# Changing an antibody's contacts with a bacterial DUF3764 protein

Target, a bacterial DUF3764 domain-containing protein: MFVKGTITLSKGFETWKNMVSANETKMRKIGFRIVYAGTAVGDDSQLTVIMQFDSPQALEEFKNDAELTRERIEAGVNMETAVMTPMTDLSITNVPS

Starting antibody, heavy and light variable domains: VH: EVKLLESGPGLVQPSQTLSLTCTVSGFSLNIYEVSWVRQPPGKGLEWIAAISWFGRKKYNSALKSRLSINRDTSKSQVFLKMNSLQTEDTAIYFCTRSLWFNQKTYWGPGTMVTVSS VL: DIQMTQSPPSLSASLGDKVTITCQASQDIDIMLAWYQQKPGKAPRQLIRYASLLSLGTPSRFSGSGSGRDFSFSISNVASEDIASYYCLQYRSGYTFGAGTKLEIK

This is the structural model for those sequences.
């Protein structure tokens, strides 16, 4: 299942990316992956992310994982700005192949 | 504009079933979680139940045997039923958009329910 | 279920004072704690989330700290509009409010 997130970063994309890389084992344990993440051209604070969760339970575990939440805050994620939108499974990627 | 509005019977008798409706606007039930919280007169807040954006139900364990939460996403409504009412169930009942995906919680104004013979 | 022990049950303060309210969780909840203000006859308003992050519109004189099981909430420079009841809420597993703290201004 796909979830779109839009988030303001206070410490830029590189700091956020390093946090993601440090947490790949946790992401596998929870059961999700990032299929896209990037910031707006000219604005390194405006992050868009597309996540894919193995199940609704994995999404609940992501929401409730306190260690990952603390690390996201420390990496500059402004939680006040986070908008998370569940997306349909009827989707395309990597077109054309 | 985010709004939540509770409606209910006001006065009910002991042993009856309470039925409450929360009508929401300005957001989708398919994205946000809605909770019910009650407050007896002069007392603190007590979380009762929640229904998630994908329909998962959570209940306060002390009350679970008497509770049922449901929703109609097409009507933007969340429903709470509470069986076997007692006078201790007298409270203001709020519906609220819960702490989900780090969103701000919005609250309705509450509806008073008095359980009295 | 996670229990929340909030203290004190009431406080009396003078304008300009600093006051502190505490909550203790029965289990480790990390930073999954919020603070709410409720004025008489009104719905609660969230002031703080994740133990220390001010919610939008919360004046900077409000603060929170803590992690694990022990949390505190402080109001510096108490003002008359701060007359309210204050509640912590854990949201690590289910939801549990503290019993509340009533703040009165002398």

The site spans a helical stretch of the target, from P56 to E80, and strand residues including M1 and V83 to P86. The heavy chain starts against target M1, P56, L59, E60, K63, M84 and P86, and the light chain against the region from N64 to E80. Numbering is sequential along each chain.

All structures and binding effects here are computed, not measured. Each variant is built on and compared with the reference, the best design so far.

## Heavy W to Y at position 100, light L to I at position 53

What follows from a smaller ring in CDR-H3 and a differently branched side chain in CDR-L2?

The variant is a poorer predicted binder. In the reference, heavy W100 rests against target E60 and K63, and light L53 against target I73 and M79. Either fit may be disturbed, but the variant cannot be placed reliably, so its contacts are unknown.

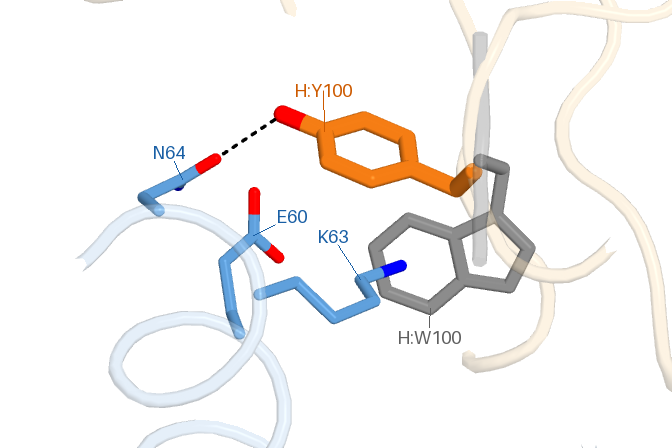
Heavy W to Y at position 100 with target E60, K63 and N64, showing the old side chain in gray, the new in orange and the target in blue. These views use one predicted model apiece and draw its polar contacts as dashes; a bond that most other predictions lack is treated as absent in the text.

## Heavy N to S at position 102, light Y to G at position 50

What happens when a CDR-H3 side chain shrinks and a CDR-L2 ring disappears?

Predicted binding weakens, and the pose is again uncertain. Heavy N102 only grazes target M79 in the reference, whereas light Y50 covers target T69, I73 and M79. Glycine has no side chain to cover them, making it the likelier cause.

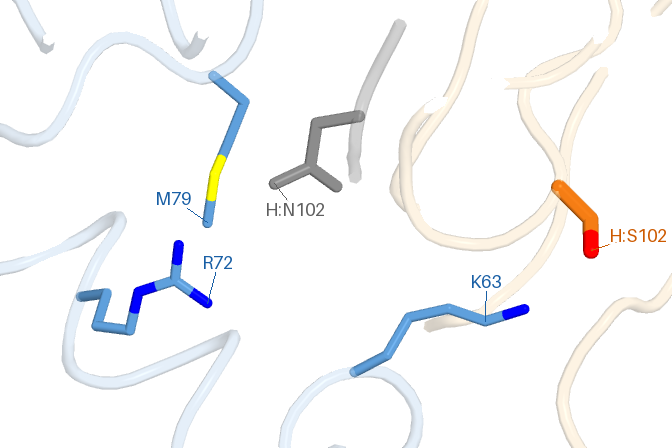
Heavy N to S at position 102, with the variant laid onto the earlier pose beside target K63, R72 and M79.

## Light R to H at position 49

How does histidine fare in the framework just before CDR-L2?

It gives a better predicted binder and becomes the reference. The salt bridge from light R49 to target E80 gives way to a hydrogen bond from H49. That exchange does not explain the gain, although a shorter, usually neutral side chain may be easier to accommodate.

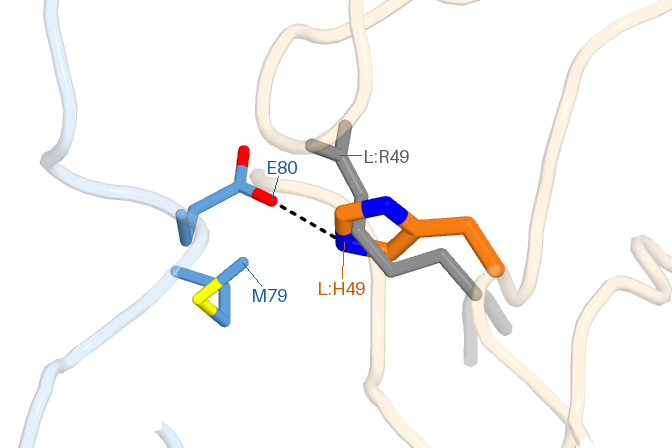
Light R to H at position 49 beside target M79 and E80.

## Heavy Q to E at position 103, light D to H at position 30

What comes of adding an acid to CDR-H3 and removing one from CDR-L1?

This is a far poorer predicted binder, with no dependable pose. In the reference, light D30 touches target A66 and forms a salt bridge with target R70, while heavy Q103 has no consistent contact. Histidine cannot supply the negative charge, a plausible cost, though the new heavy-chain acid may also contribute.

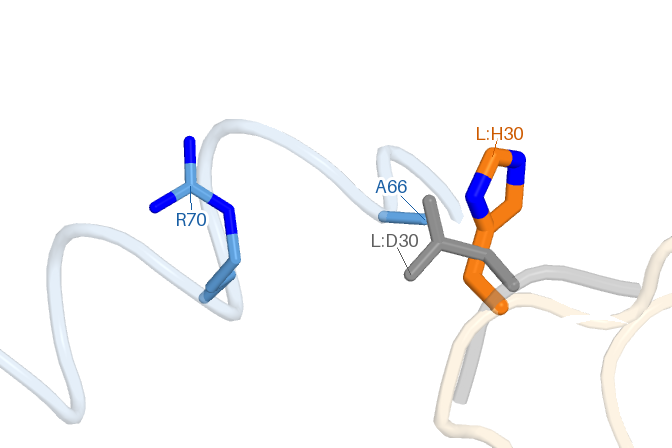
Light D to H at position 30 beside target A66 and R70.

## Heavy F to Y at position 54, heavy W to Y at position 100

How do tyrosines in CDR-H2 and CDR-H3 perform together?

They make a poorer predicted binder. Heavy Y54 stays against target P56 and trades packing on target E60 for a hydrogen bond to it. Heavy Y100 keeps target K63 but loses the contact that tryptophan makes with L59. Light R92 also loses a hydrogen bond to the backbone of target N64. Both variants with heavy Y100 have fallen short, suggesting that its ring covers too little.

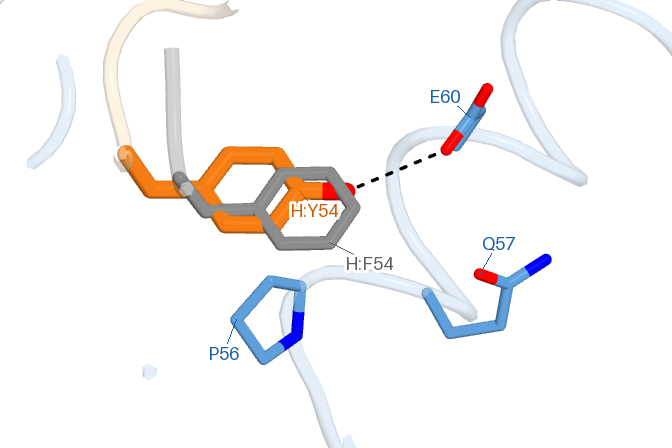
Heavy F to Y at position 54 beside target P56, Q57 and E60.

## Light L to F at position 53, light L to F at position 54

What do neighboring phenylalanines do in CDR-L2?

The result is a poorer predicted binder. Light F53 retains target I73 but loses M79, while light F54, like the leucine it replaces, only brushes target E80. A rigid ring may fit between the target's I73 and M79 less well than leucine does.

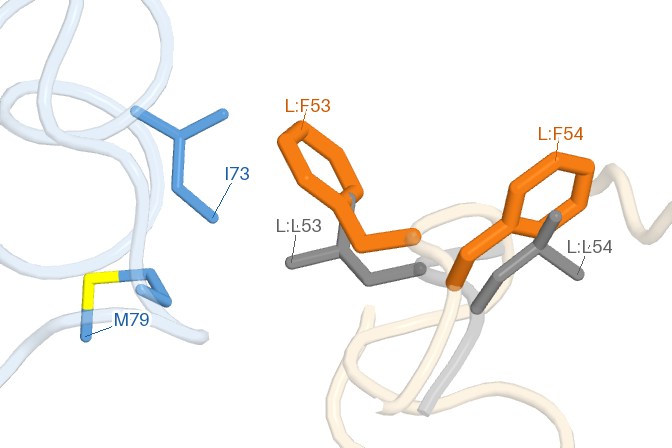
Light L to F at positions 53 and 54, with target I73 and M79.

## Heavy N to S at position 102

What does this CDR-H3 change do alone?

Predicted binding is about the same, and the reference stays. Heavy N102 skims target E80 and A82, whereas S102 settles against target M79. Light R92 loses its hydrogen bond to the target's N64 backbone. Since serine is tolerated here, the earlier paired loss points more toward the removal of light Y50.

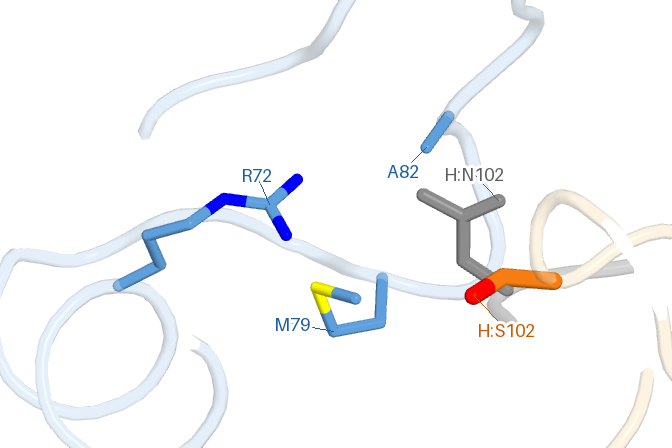
Heavy N to S at position 102 beside target R72, M79 and A82.

## Heavy L to R at position 29, light L to Q at position 56

What happens when leucines in CDR-H1 and CDR-L2 give way to polar residues?

The variant is a far better predicted binder, and both changes enter the reference. Heavy position 29, previously without a stable contact, now hydrogen bonds through its backbone to target T85. Heavy N30 gains contact with target V83 and a hydrogen bond to the M84 backbone, and heavy I31 reaches target V3, although heavy W53 loses target L59.

Light Q56 keeps the backbone hydrogen bond to target E80 but drops leucine's packing there. CDR-H1 settling along the target strand may explain the gain, but neither change is tested alone.

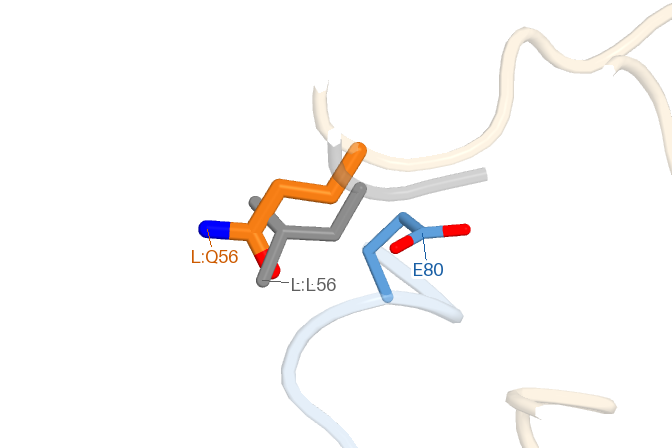
Light L to Q at position 56 beside target E80.

## Heavy F to I at position 54, heavy W to K at position 100

How do non-aromatic side chains fare in CDR-H2 and CDR-H3?

They yield a poorer predicted binder. Heavy I54 keeps target P56 and meets E60, but loses M1 and L59. Heavy K100 hydrogen bonds to target N64 in place of tryptophan's packing against L59, E60 and K63. The salt bridge from heavy K58 to target E60 also goes. Heavy W53 regains target L59, but the new contacts apparently do not replace what the rings provide.

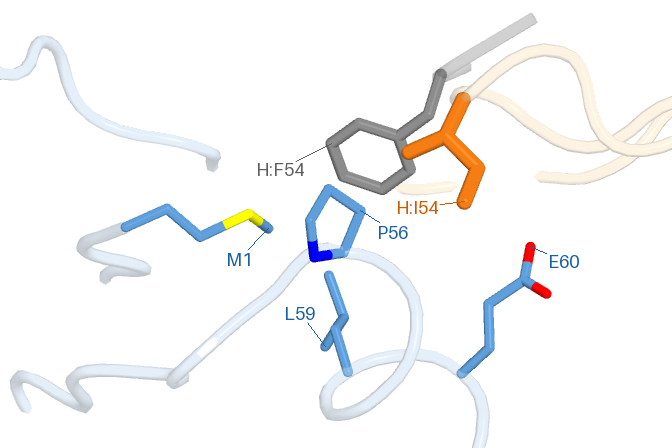
Heavy F to I at position 54 beside target M1, P56, L59 and E60.

## Heavy F to L at position 101, light I to R at position 31

What is the effect of leucine in CDR-H3 with arginine in CDR-L1?

Predicted binding declines. Heavy F101 lies against target L59, F62, K63 and M84, while L101 meets M79 instead. Heavy W100 picks up target F62 and M84 but loses E60. Light I31 rests on target R70, whereas R31 finds no lasting contact, perhaps because the positive charges repel. Either change could account for the decline.

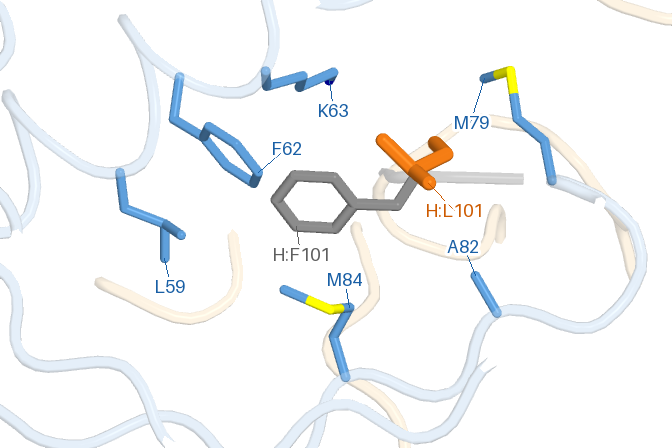
Heavy F to L at position 101 beside target L59, F62, K63, M79, A82 and M84.

## Heavy N to E at position 30, heavy F to Y at position 54

How does an acid in CDR-H1 combine with tyrosine in CDR-H2?

The pair makes a better predicted binder and is carried forward. Heavy Y54 leaves target M1 and L59 to lie along P56, Q57 and E60, hydrogen bonding to E60. Heavy W53 gains target P56 and L59. Heavy E30 keeps target V83 but loses the hydrogen bond to the M84 backbone, and heavy R29 loses its bond to target T85.

Tyrosine offers both a ring and a hydrogen-bond donor, which may suit this partly acidic surface. Its earlier setback came alongside the loss of heavy W100, though its own contribution remains unseparated.

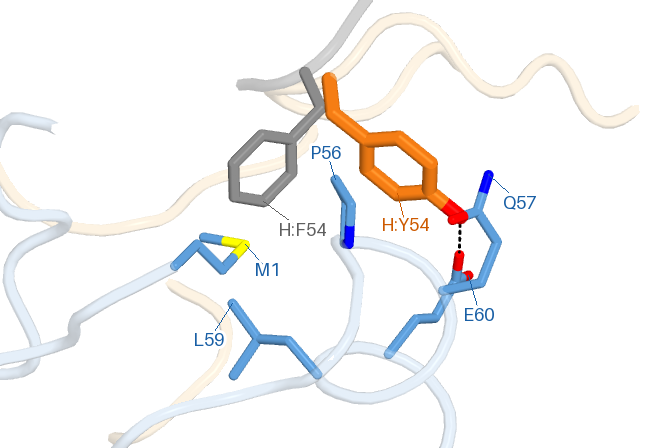
Heavy F to Y at position 54 beside target M1, P56, Q57, L59 and E60.

## Heavy R to T at position 29, heavy W to K at position 100

What follows from threonine in CDR-H1 and lysine in CDR-H3?

A far poorer predicted binder results. Heavy K100 again swaps packing on target L59, E60 and K63 for a hydrogen bond to N64. Heavy R29 only grazes target M84 to P86, yet with T29 that touch fades and its neighbors loosen too: heavy E30 loses target V83, and heavy I31 loses target V3 and its backbone bond with M84. Arginine may help position the loop, although the changes cannot be separated.

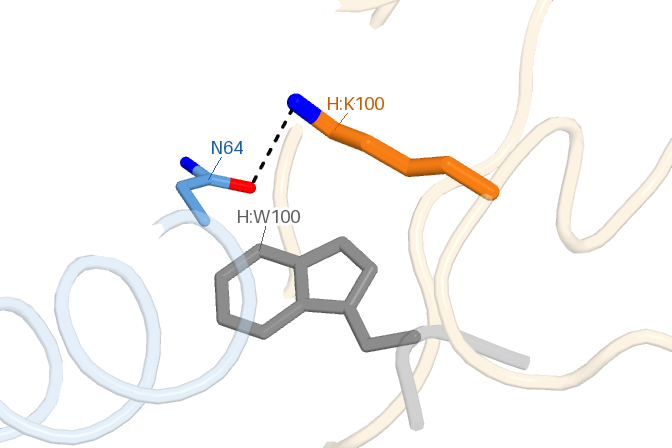
Heavy W to K at position 100 beside target N64, with the old binder laid onto the new pose.

## Heavy R to N at position 56

What does removing this CDR-H2 charge do?

Predicted binding hardly moves, so the reference keeps arginine. Heavy R56 lies against target E60 and forms a salt bridge with it, while N56 offers a hydrogen bond. A neutral donor seems sufficient, perhaps because heavy Y54 and K58 also engage this acid.

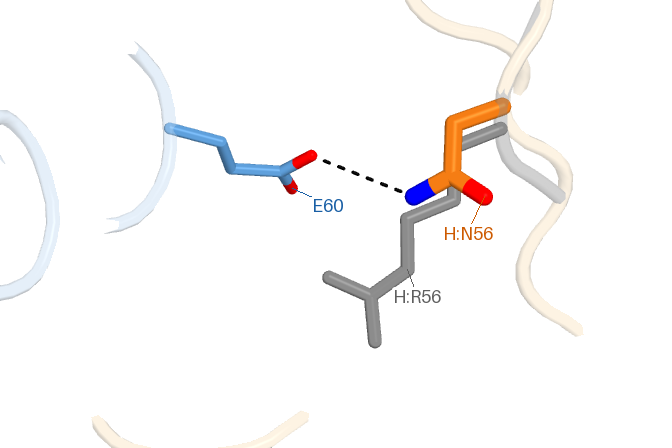
Heavy R to N at position 56 beside target E60.

## Light I to L at position 31, light Y to N at position 50

How does leucine in CDR-L1 pair with asparagine in CDR-L2?

The variant is a far poorer predicted binder. Light L31 preserves the contact with target R70. Light N50, however, loses target I73 and scarcely reaches T69 and M79. Heavy-chain contacts shift too, bringing heavy K58 near the like charge of target K63. As with glycine, a small residue at light position 50 probably leaves a largely hydrophobic patch uncovered.

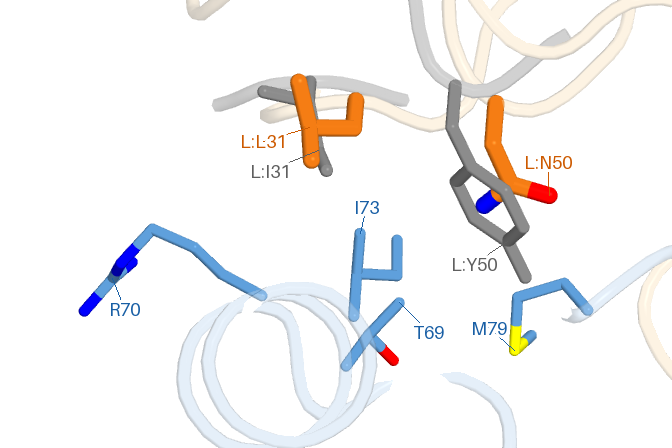
Light Y to N at position 50 and I to L at position 31, with target T69, R70, I73 and M79.

## Heavy Y to R at position 54, light Y to W at position 50

What happens with arginine in CDR-H2 and a larger ring in CDR-L2?

This pair is a far poorer predicted binder. Heavy R54 touches target M1 and P56 but loses Q57 and E60, forming no salt bridge despite its charge. Light W50 keeps target T69 and M79 but misses I73, so extra bulk brings no extra coverage. Heavy F101 also loses target L59, and heavy K58 approaches target K63. Either change may be responsible.

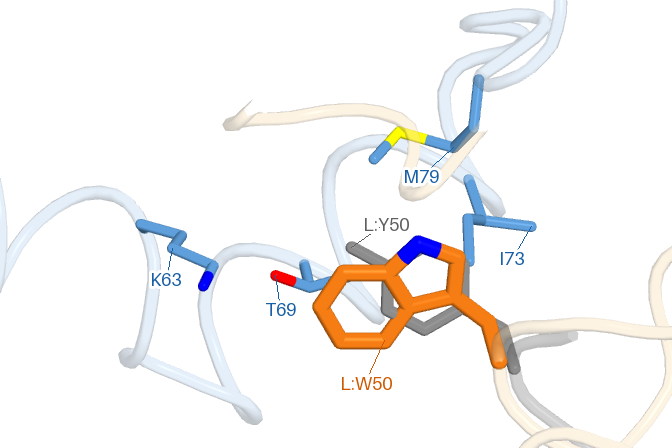
Light Y to W at position 50 beside target K63, T69, I73 and M79.

## The resulting design

The best design carries heavy R29, E30 and Y54 with light H49 and Q56. It is a far better predicted binder than the start, with a confidently modelled interface.

Its sequences are: VH: EVKLLESGPGLVQPSQTLSLTCTVSGFSREIYEVSWVRQPPGKGLEWIAAISWYGRKKYNSALKSRLSINRDTSKSQVFLKMNSLQTEDTAIYFCTRSLWFNQKTYWGPGTMVTVSS VL: DIQMTQSPPSLSASLGDKVTITCQASQDIDIMLAWYQQKPGKAPRQLIHYASLLSQGTPSRFSGSGSGRDFSFSISNVASEDIASYYCLQYRSGYTFGAGTKLEIK

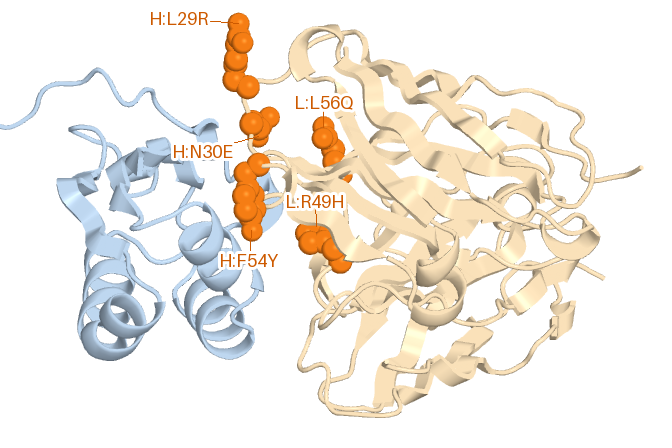
The final complex, with the target in pale blue, the binder in pale orange and the side chains that differ from the start as orange spheres.

## What this target wants from a binder

The predictions favor aromatic cover on the target's helices: heavy W100 and F101 around target L59 to K63, heavy W53 and Y54 near target P56, and light Y50, helped by L53, over target I73 and M79. They also favor CDR-H1 lying along the target strand, with heavy R29 and E30 beside I31, whose backbone bonds to target M84.

Target R70 appears to suit an acid at light position 30 and an aliphatic residue at light position 31. Salt bridges matter unevenly: histidine outperforms arginine at light position 49, and heavy position 56 accepts asparagine. Heavy position 102 tolerates serine.

The predictions discourage replacing heavy W100, heavy F101, or light D30, Y50 or L53, removing the ring at heavy position 54, and placing a positive charge against target R70. Those warnings all come from paired changes, and are best supported at heavy position 100 and light position 50, where varied replacements repeatedly accompany poorer predicted binding.